# Mutations in a minibinder against a Nocardioides MarR family transcriptional regulator

Target sequence: MARQGWNEIGRLFVQELLAQTSTGEATALTVADSIDMDEAESANLMAWLAGERLVCEVENPDASYCDPYTTGPIVATARGRAFAESGMVPDGPAMGWPNAWDQLSKSW

Starting binder sequence, 76 residues: SFTMINVFNLEEAIEVLKELVPDDEVKEILKAMAESGDRGHKAEFEGDDGRRYRLRLLDAEPDGSLTLTLRRLPPA

Predicted starting complex, target first:
């Protein structure tokens, strides 16, 4: 799968995901249908989005990670919102739960 | 007016929570979410409208941005 080819369509996908999740739930299916994307391309895009931590499953309590084949509700991550705004996947290390959570708990 | 809303930092979460509960409850909800770590980084609460809600932290970034969902729960 071509990584550069995913930026443009991935941006559209995440923009629509953000729009749908501004007041309600969304799934990969509801987003793909809204942007007229076929099923095979949608699954491949979801694999890329999940791998870049741009989306996650709402009902995944232990990780910000998304099964590319999920049929459940999804949202954009903060990385996903930045990607939708700029068109570029954010630079820098993919930080995990422990470090960012430690910073949150100290400030609150 | 929402069944779910996705927010991306504490300031946004606080603003939404203030629409649902008294100001003095906002900190307790956030603290409960923080303290629930091994149980899924969530807090459930009742809004002033009598509805049940769940606030959940799904991801966090080093710059302080967060991935939070606030869901209106279905009736029991």
């Amino acid at each position: 799968m071509a990584r550069q080819g995913w930026n443009e369509i991935g941006r559209l996908f995440v923009q629509e995901l953000l729009a749908q999740t501004s007041t309600g739930e969304a799934t990969a299916l509801t987003v793909a249908d809204s942007i007229d994307m076929d099923e095979a391309e949608s699954a491949n895009l979801m694999a890329w989005l999940a791998g870049e931590r741009l989306v996650c499953e709402v009902e995944n309590p232990d990780a910000s990670y998304c099964d590319p084949y999920t049929t459940g509700p999804i949202v954009a991550t903060a990385r996903g919102r930045a990607f939708a705004e700029s068109g570029m996947v954010p630079d820098g290390p993919a930080m995990g739960w422990p470090n960012a959570w430690d910073q949150l708990s100290k400030s609150w | 007016s929402f069944t779910m809303i996705n927010v991306f930092n504490l300031e946004e979460a606080i603003e939404v929570l203030k629409e649902l509960v008294p100001d003095d409850e906002v900190k307790e909800i956030l603290k409960a979410m923080a303290e629930s770590g091994d149980r899924g980084h969530k807090a459930e609460f009742e809004g002033d409208d009598g509805r049940r809600y769940r606030l959940r932290l799904l991801d966090a970034e080093p710059d302080g941005s967060l991935t939070l969902t606030l869901r209106r729960l279905p009736p029991a």

The site on the regulator has three parts. Target residues T21 to E25 meet the binder's first strand and the loop before it. A patch including target V58 and V75 to A78, bordered by charged residues, receives binder strands 3 and 4. Target W97 to W108 faces the binder's helices and neighbouring side chains.

Nothing is measured in a laboratory: structures and outcomes alike are computed predictions. Each design is made from and compared with the baseline, the best binder so far.

## Design 1: positions 3 and 34

Bearing T to P at position 3 and A to V at position 34, the binder is predicted to bind much less strongly. In helix 2, V34 keeps target W101 and adds L104. However, loop residue 3 and neighbouring M4 lose their backbone hydrogen bonds to target T23 and G24. Proline may distort this pairing, though neither mutation is tested alone.

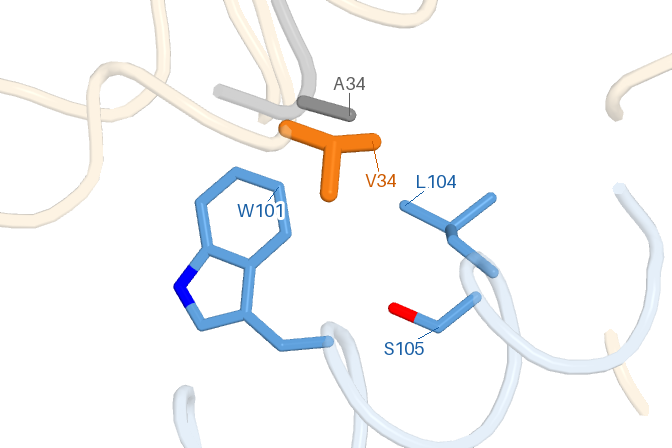
A to V at position 34, with the old side chain gray, the new one orange and target W101, L104 and S105 blue. The close-ups each come from a single predicted structure, whose polar contacts are dashed; the text counts only contacts that most of the models share.

## Design 2: position 58

Introducing L to V at position 58 brings a steep decline in predicted binding. The leucine, in strand 3, rests against target C56 and V58, whereas the mutant cannot be placed reliably on the target. Valine is also hydrophobic, but may be too short to fill this space.

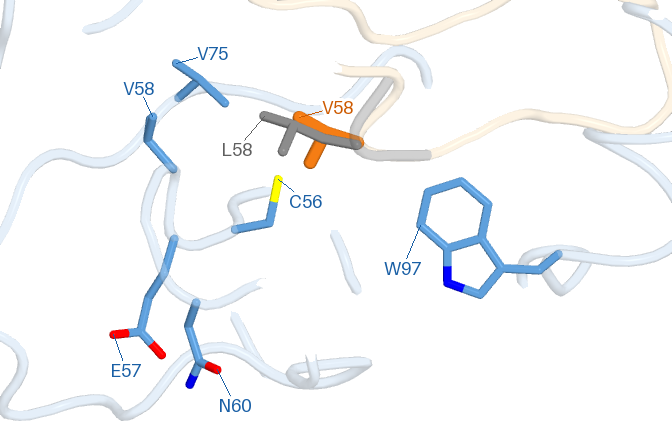
L to V at position 58, beside target C56, V58 and V75.

## Design 3: position 8

The mutation F to Q at position 8 greatly reduces predicted affinity. Binder F8 projects from a loop to lie among target L18, T77, A78 and R81. With glutamine, no dependable binding arrangement emerges, which suggests that a flexible polar chain cannot replace the ring's broad nonpolar face.

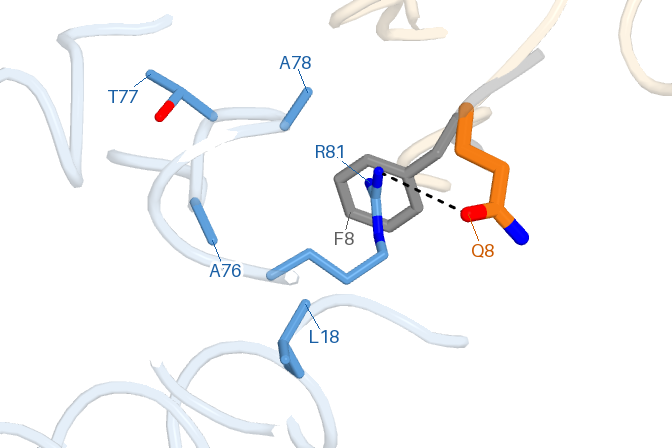
F to Q at position 8, among target L18, T77, A78 and R81.

## Design 4: position 10

After L to Q at position 10, the binder is expected to bind more loosely. This helix 1 residue leaves target W108 to touch L104 and hydrogen bond with its backbone. Binder R56 gains a hydrogen bond to target V58, but the backbone bonds to target T23 and G24 disappear. The losses apparently outweigh the gains.

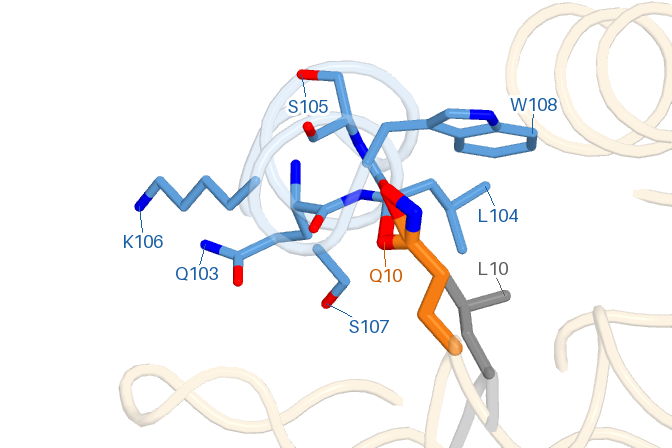
L to Q at position 10, near target L104 and W108.

## Design 5: positions 30 and 57

Under L to Q at position 30 and L to G at position 57, modelled binding is far worse. In the baseline, L30 in helix 2 touches target W108, and L57 in strand 3 touches target W97 and W101. The mutant's placement is uncertain. Glycine may both remove packing and loosen the strand, but the two mutations' effects cannot be separated.

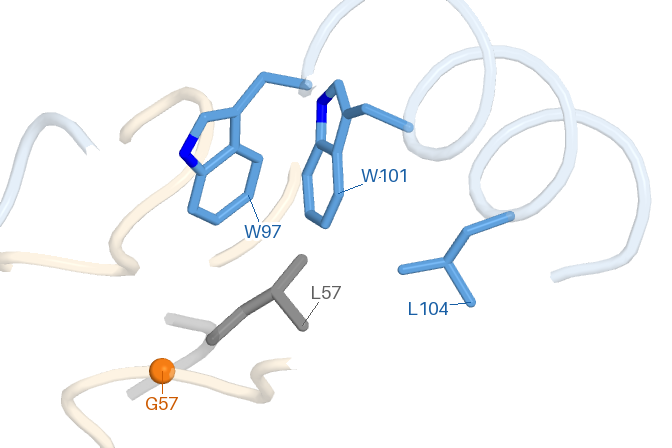
L to G at position 57, laid onto the baseline pose beside target W97, W101 and L104.

## Design 6: positions 6 and 14

After N to L at position 6 and I to F at position 14, the binder is predicted to hold the target far more loosely than the baseline does. In helix 1, F14 reaches target W108, where isoleucine has no lasting contact. In strand 1, L6 retains target V75 but loses the backbone bond to T21, and the binder's bonds to target T23 and G24 also go. This unpairing plausibly explains the decline, whichever mutation causes it.

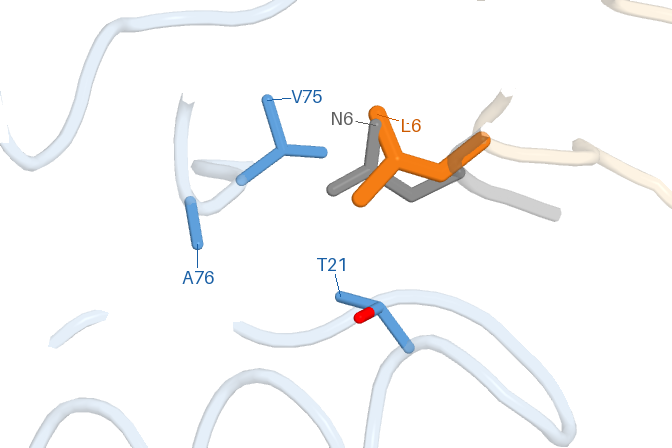
N to L at position 6, with target T21, V75 and A76.

## Design 7: position 6

Bearing N to G at position 6, the binder is computed to bind much less strongly. Binder N6 touches target V75 and pairs with the backbone of T21, while the glycine design has no well-defined position. Glycine could in principle make the same backbone bond, so the asparagine side chain may help hold the strand in shape.

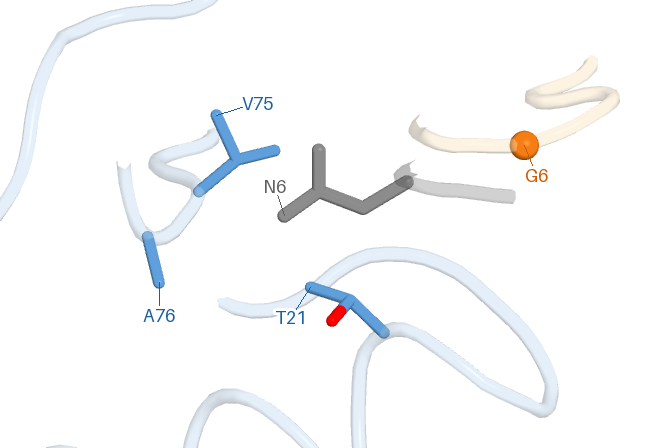
N to G at position 6, with target T21, V75 and A76.

## Design 8: position 2

Introducing F to Q at position 2 gives a large drop in predicted binding. Like phenylalanine, Q2 in the opening loop lies against target T23, and it adds a hydrogen bond to the backbone of target S22. Yet binder T3 and M4 lose their backbone bonds, suggesting that the ring helps keep this segment aligned.

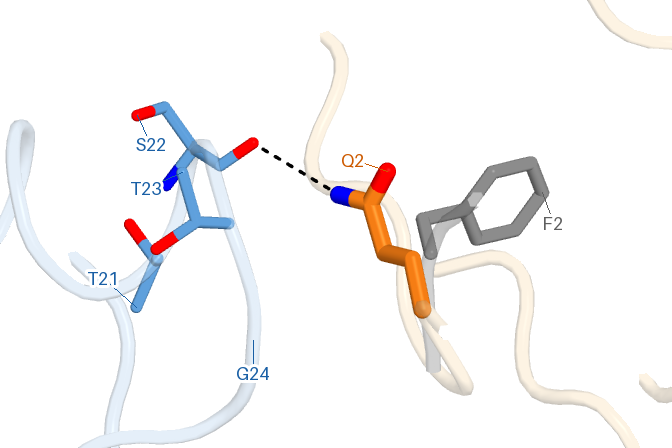
F to Q at position 2, alongside target T21 to G24.

## Design 9: position 8

The mutation F to W at position 8 sharply lowers computed affinity. Tryptophan retains target L18, A78 and R81 and exchanges T77 for A76. Binder N6 and R56 gain hydrogen bonds, but the backbone pairing with target T23 and G24 is lost. The larger ring may fit only by displacing the binder's opening segment.

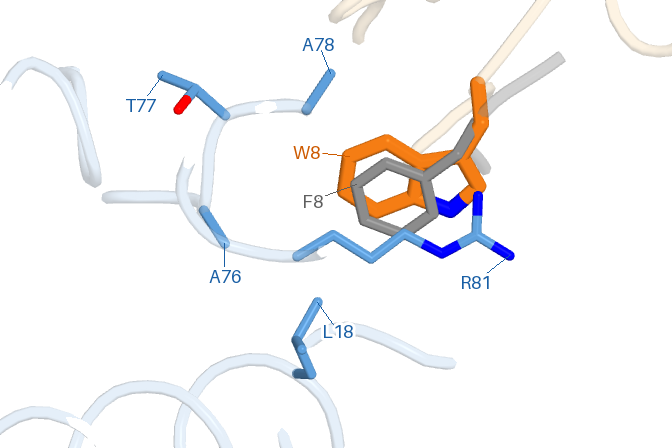
F to W at position 8, among target L18, A76, T77, A78 and R81.

## Design 10: position 10

After L to R at position 10, the binder is expected to bind more tightly, and this design becomes the baseline. Both residues lie against target W108, so the contacts do not explain the gain. Arginine's long chain and flat charged tip generally suit a tryptophan ring, and it preserves a contact that glutamine loses.

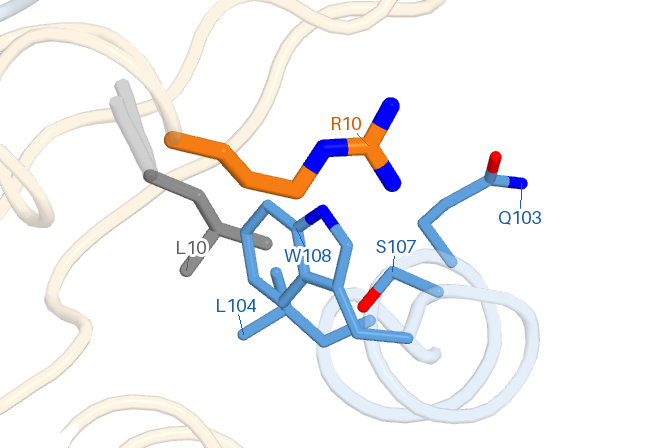
L to R at position 10, near target L104, S107 and W108.

## Design 11: positions 12 and 30

Under E to K at position 12 and L to E at position 30, predicted binding is better, and both join R10 in the baseline. In helix 1, K12 gives up the salt bridge to target R81 and finds no steady partner. Position 30 trades packing against target W108 for a backbone hydrogen bond with it, while binder L55 and L68 now touch that tryptophan. Better seating of W108 may account for the gain, though neither mutation can be credited alone.

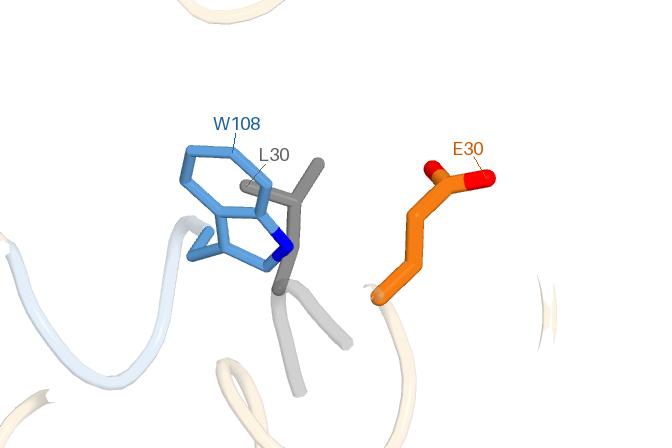
L to E at position 30, beside target W108.

## Design 12: position 71

After R to K at position 71, the modelled binder holds the target about as tightly as the baseline does. Lysine preserves both salt bridges from strand 4 to target E25 and E59, so either positive side chain appears adequate. The baseline keeps R71.

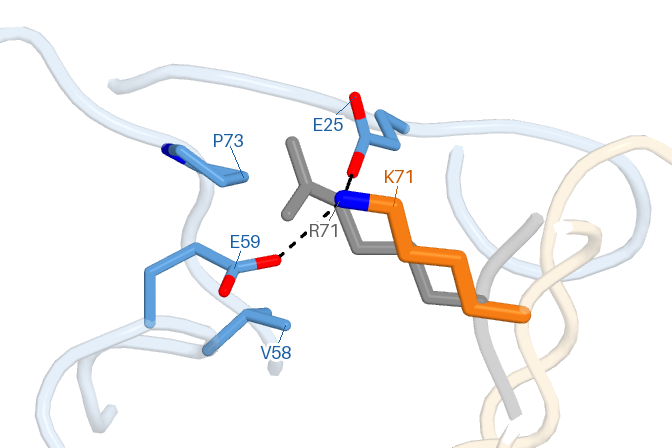
R to K at position 71, with target E25 and E59.

## Design 13: positions 3 and 10

Bearing T to S at position 3 and R to I at position 10, the binder is predicted to bind far less strongly. In the current baseline, R10 touches target W108 and hydrogen bonds to the backbones of S107 and W108. Isoleucine contacts both, plus target L104, but its side chain cannot make those bonds. Binder S3 only grazes target T23 to E25, losing its backbone bond, and the binder shifts. Either mutation could be responsible.

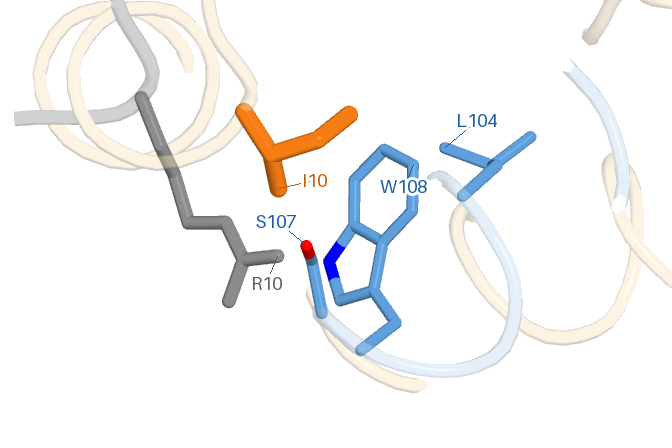
R to I at position 10, near target L104, S107 and W108.

## Design 14: positions 4 and 41

Introducing M to Q at position 4 and H to W at position 41 causes a severe decline in predicted binding, with no reliable docking. In the baseline, M4 in strand 1 touches target T21, G24, E25, V58 and V75, while loop residue H41 meets target W101 and S105. Glutamine may suit the valines poorly, or tryptophan may crowd the target helix.

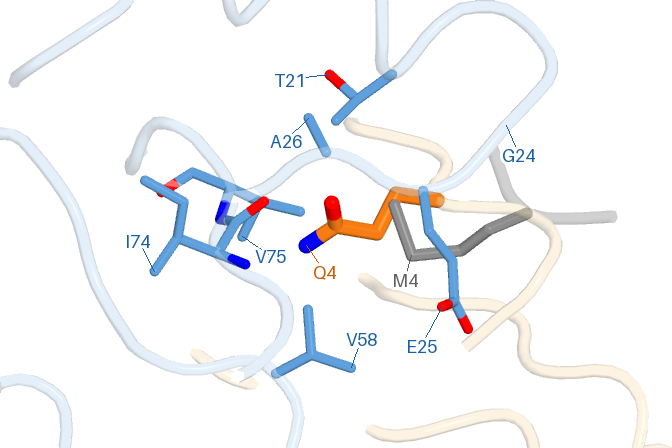
M to Q at position 4, laid onto the baseline pose among target T21, G24, E25, V58 and V75.

## Design 15: position 41

The mutation H to G at position 41 is roughly neutral for predicted affinity and is not carried forward. Contact with target W101 and S105 disappears, as does the hydrogen bond between binder E30 and target W108. These interactions therefore seem dispensable here.

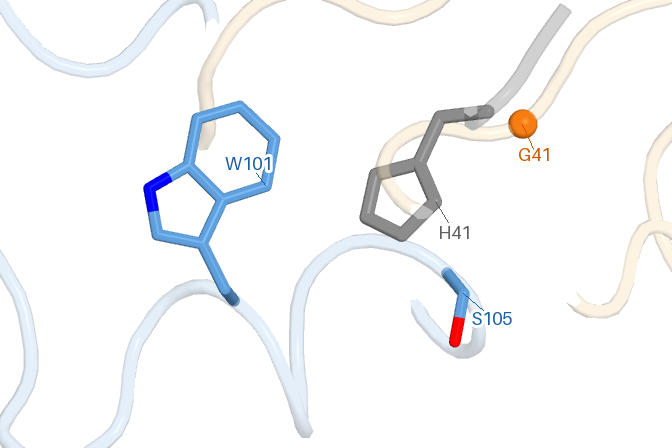
H to G at position 41, beside target W101 and S105.

## Design 16: positions 8 and 58

After F to S at position 8 and L to S at position 58, the binder is expected to bind much more loosely. Small polar groups replace the ring against target L18, A76 to A78 and R81, and the leucine against target C56 and V58. No convincing complex results, consistent with the sensitivity of each position when mutated alone.

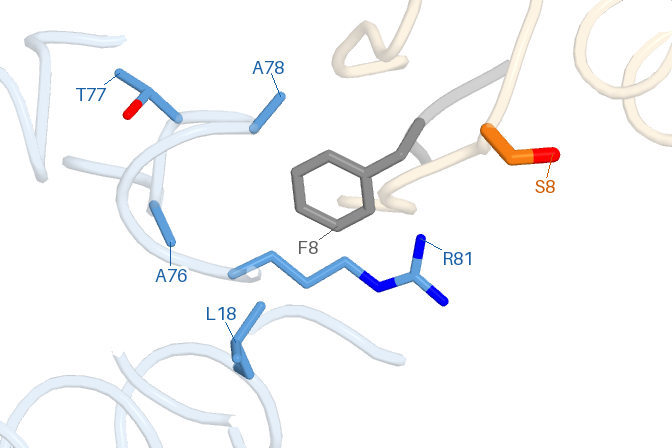
F to S at position 8, laid onto the baseline pose among target L18, A76 to A78 and R81.

## Design 17: positions 10 and 30

Under R to L at position 10 and E to L at position 30, computed binding is far worse. L10 touches target L104 and lacks arginine's hydrogen bonds. Binder L30 and K27 lie against target W108, but binder M33, L55 and L68 lose it. Renewed contacts with target W97 and W101 apparently do not compensate, although each reversion's share is unknown.

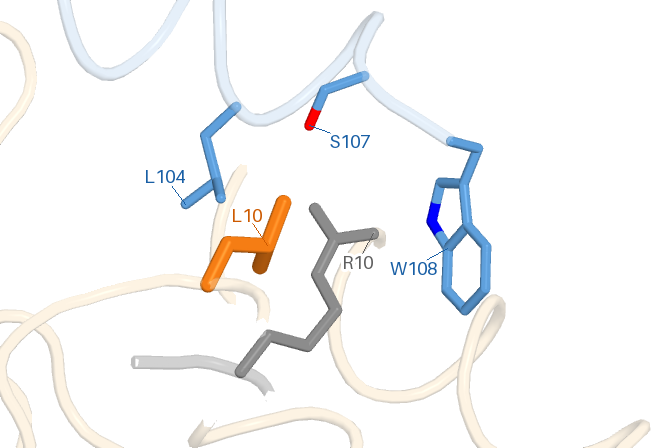
R to L at position 10, near target L104, S107 and W108.

## The best design and what the predictions favor

Design 11 is the best overall, with far better predicted binding than the start. It carries L to R at position 10, E to K at position 12 and L to E at position 30.

Final binder sequence: SFTMINVFNREKAIEVLKELVPDDEVKEIEKAMAESGDRGHKAEFEGDDGRRYRLRLLDAEPDGSLTLTLRRLPPA

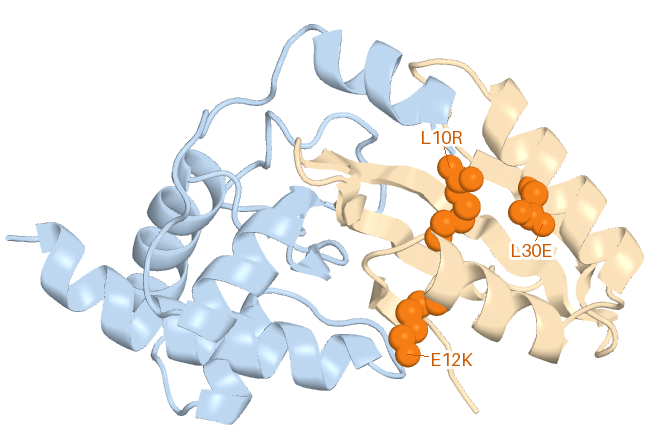
The final complex, with the target pale blue, the binder pale orange and side chains that differ from the start as orange spheres.

The predictions favor closely fitted hydrophobic residues at binder positions 8 and 58: phenylalanine against target L18 and A78, and leucine against target C56 and V58. Even the conservative replacements, tryptophan and valine respectively, do poorly. They also favor keeping binder F2, T3, M4 and N6 along target T21 to G24. Lost backbone pairing here recurs among the weaker designs, although only positions 2 and 6 are tested alone.

Around target W108, the preference is for arginine at binder position 10, which offers both packing and hydrogen bonds, together with the K12 and E30 pair. In that setting, binder M33, L55 and L68 supply nonpolar contact with the tryptophan. Binder position 71 accepts arginine or lysine opposite target E25 and E59, and position 41 can do without its side chain.

The changes to avoid, by these predictions, are resizing the hydrophobic anchors, making them polar, and adding local contacts at the expense of backbone pairing.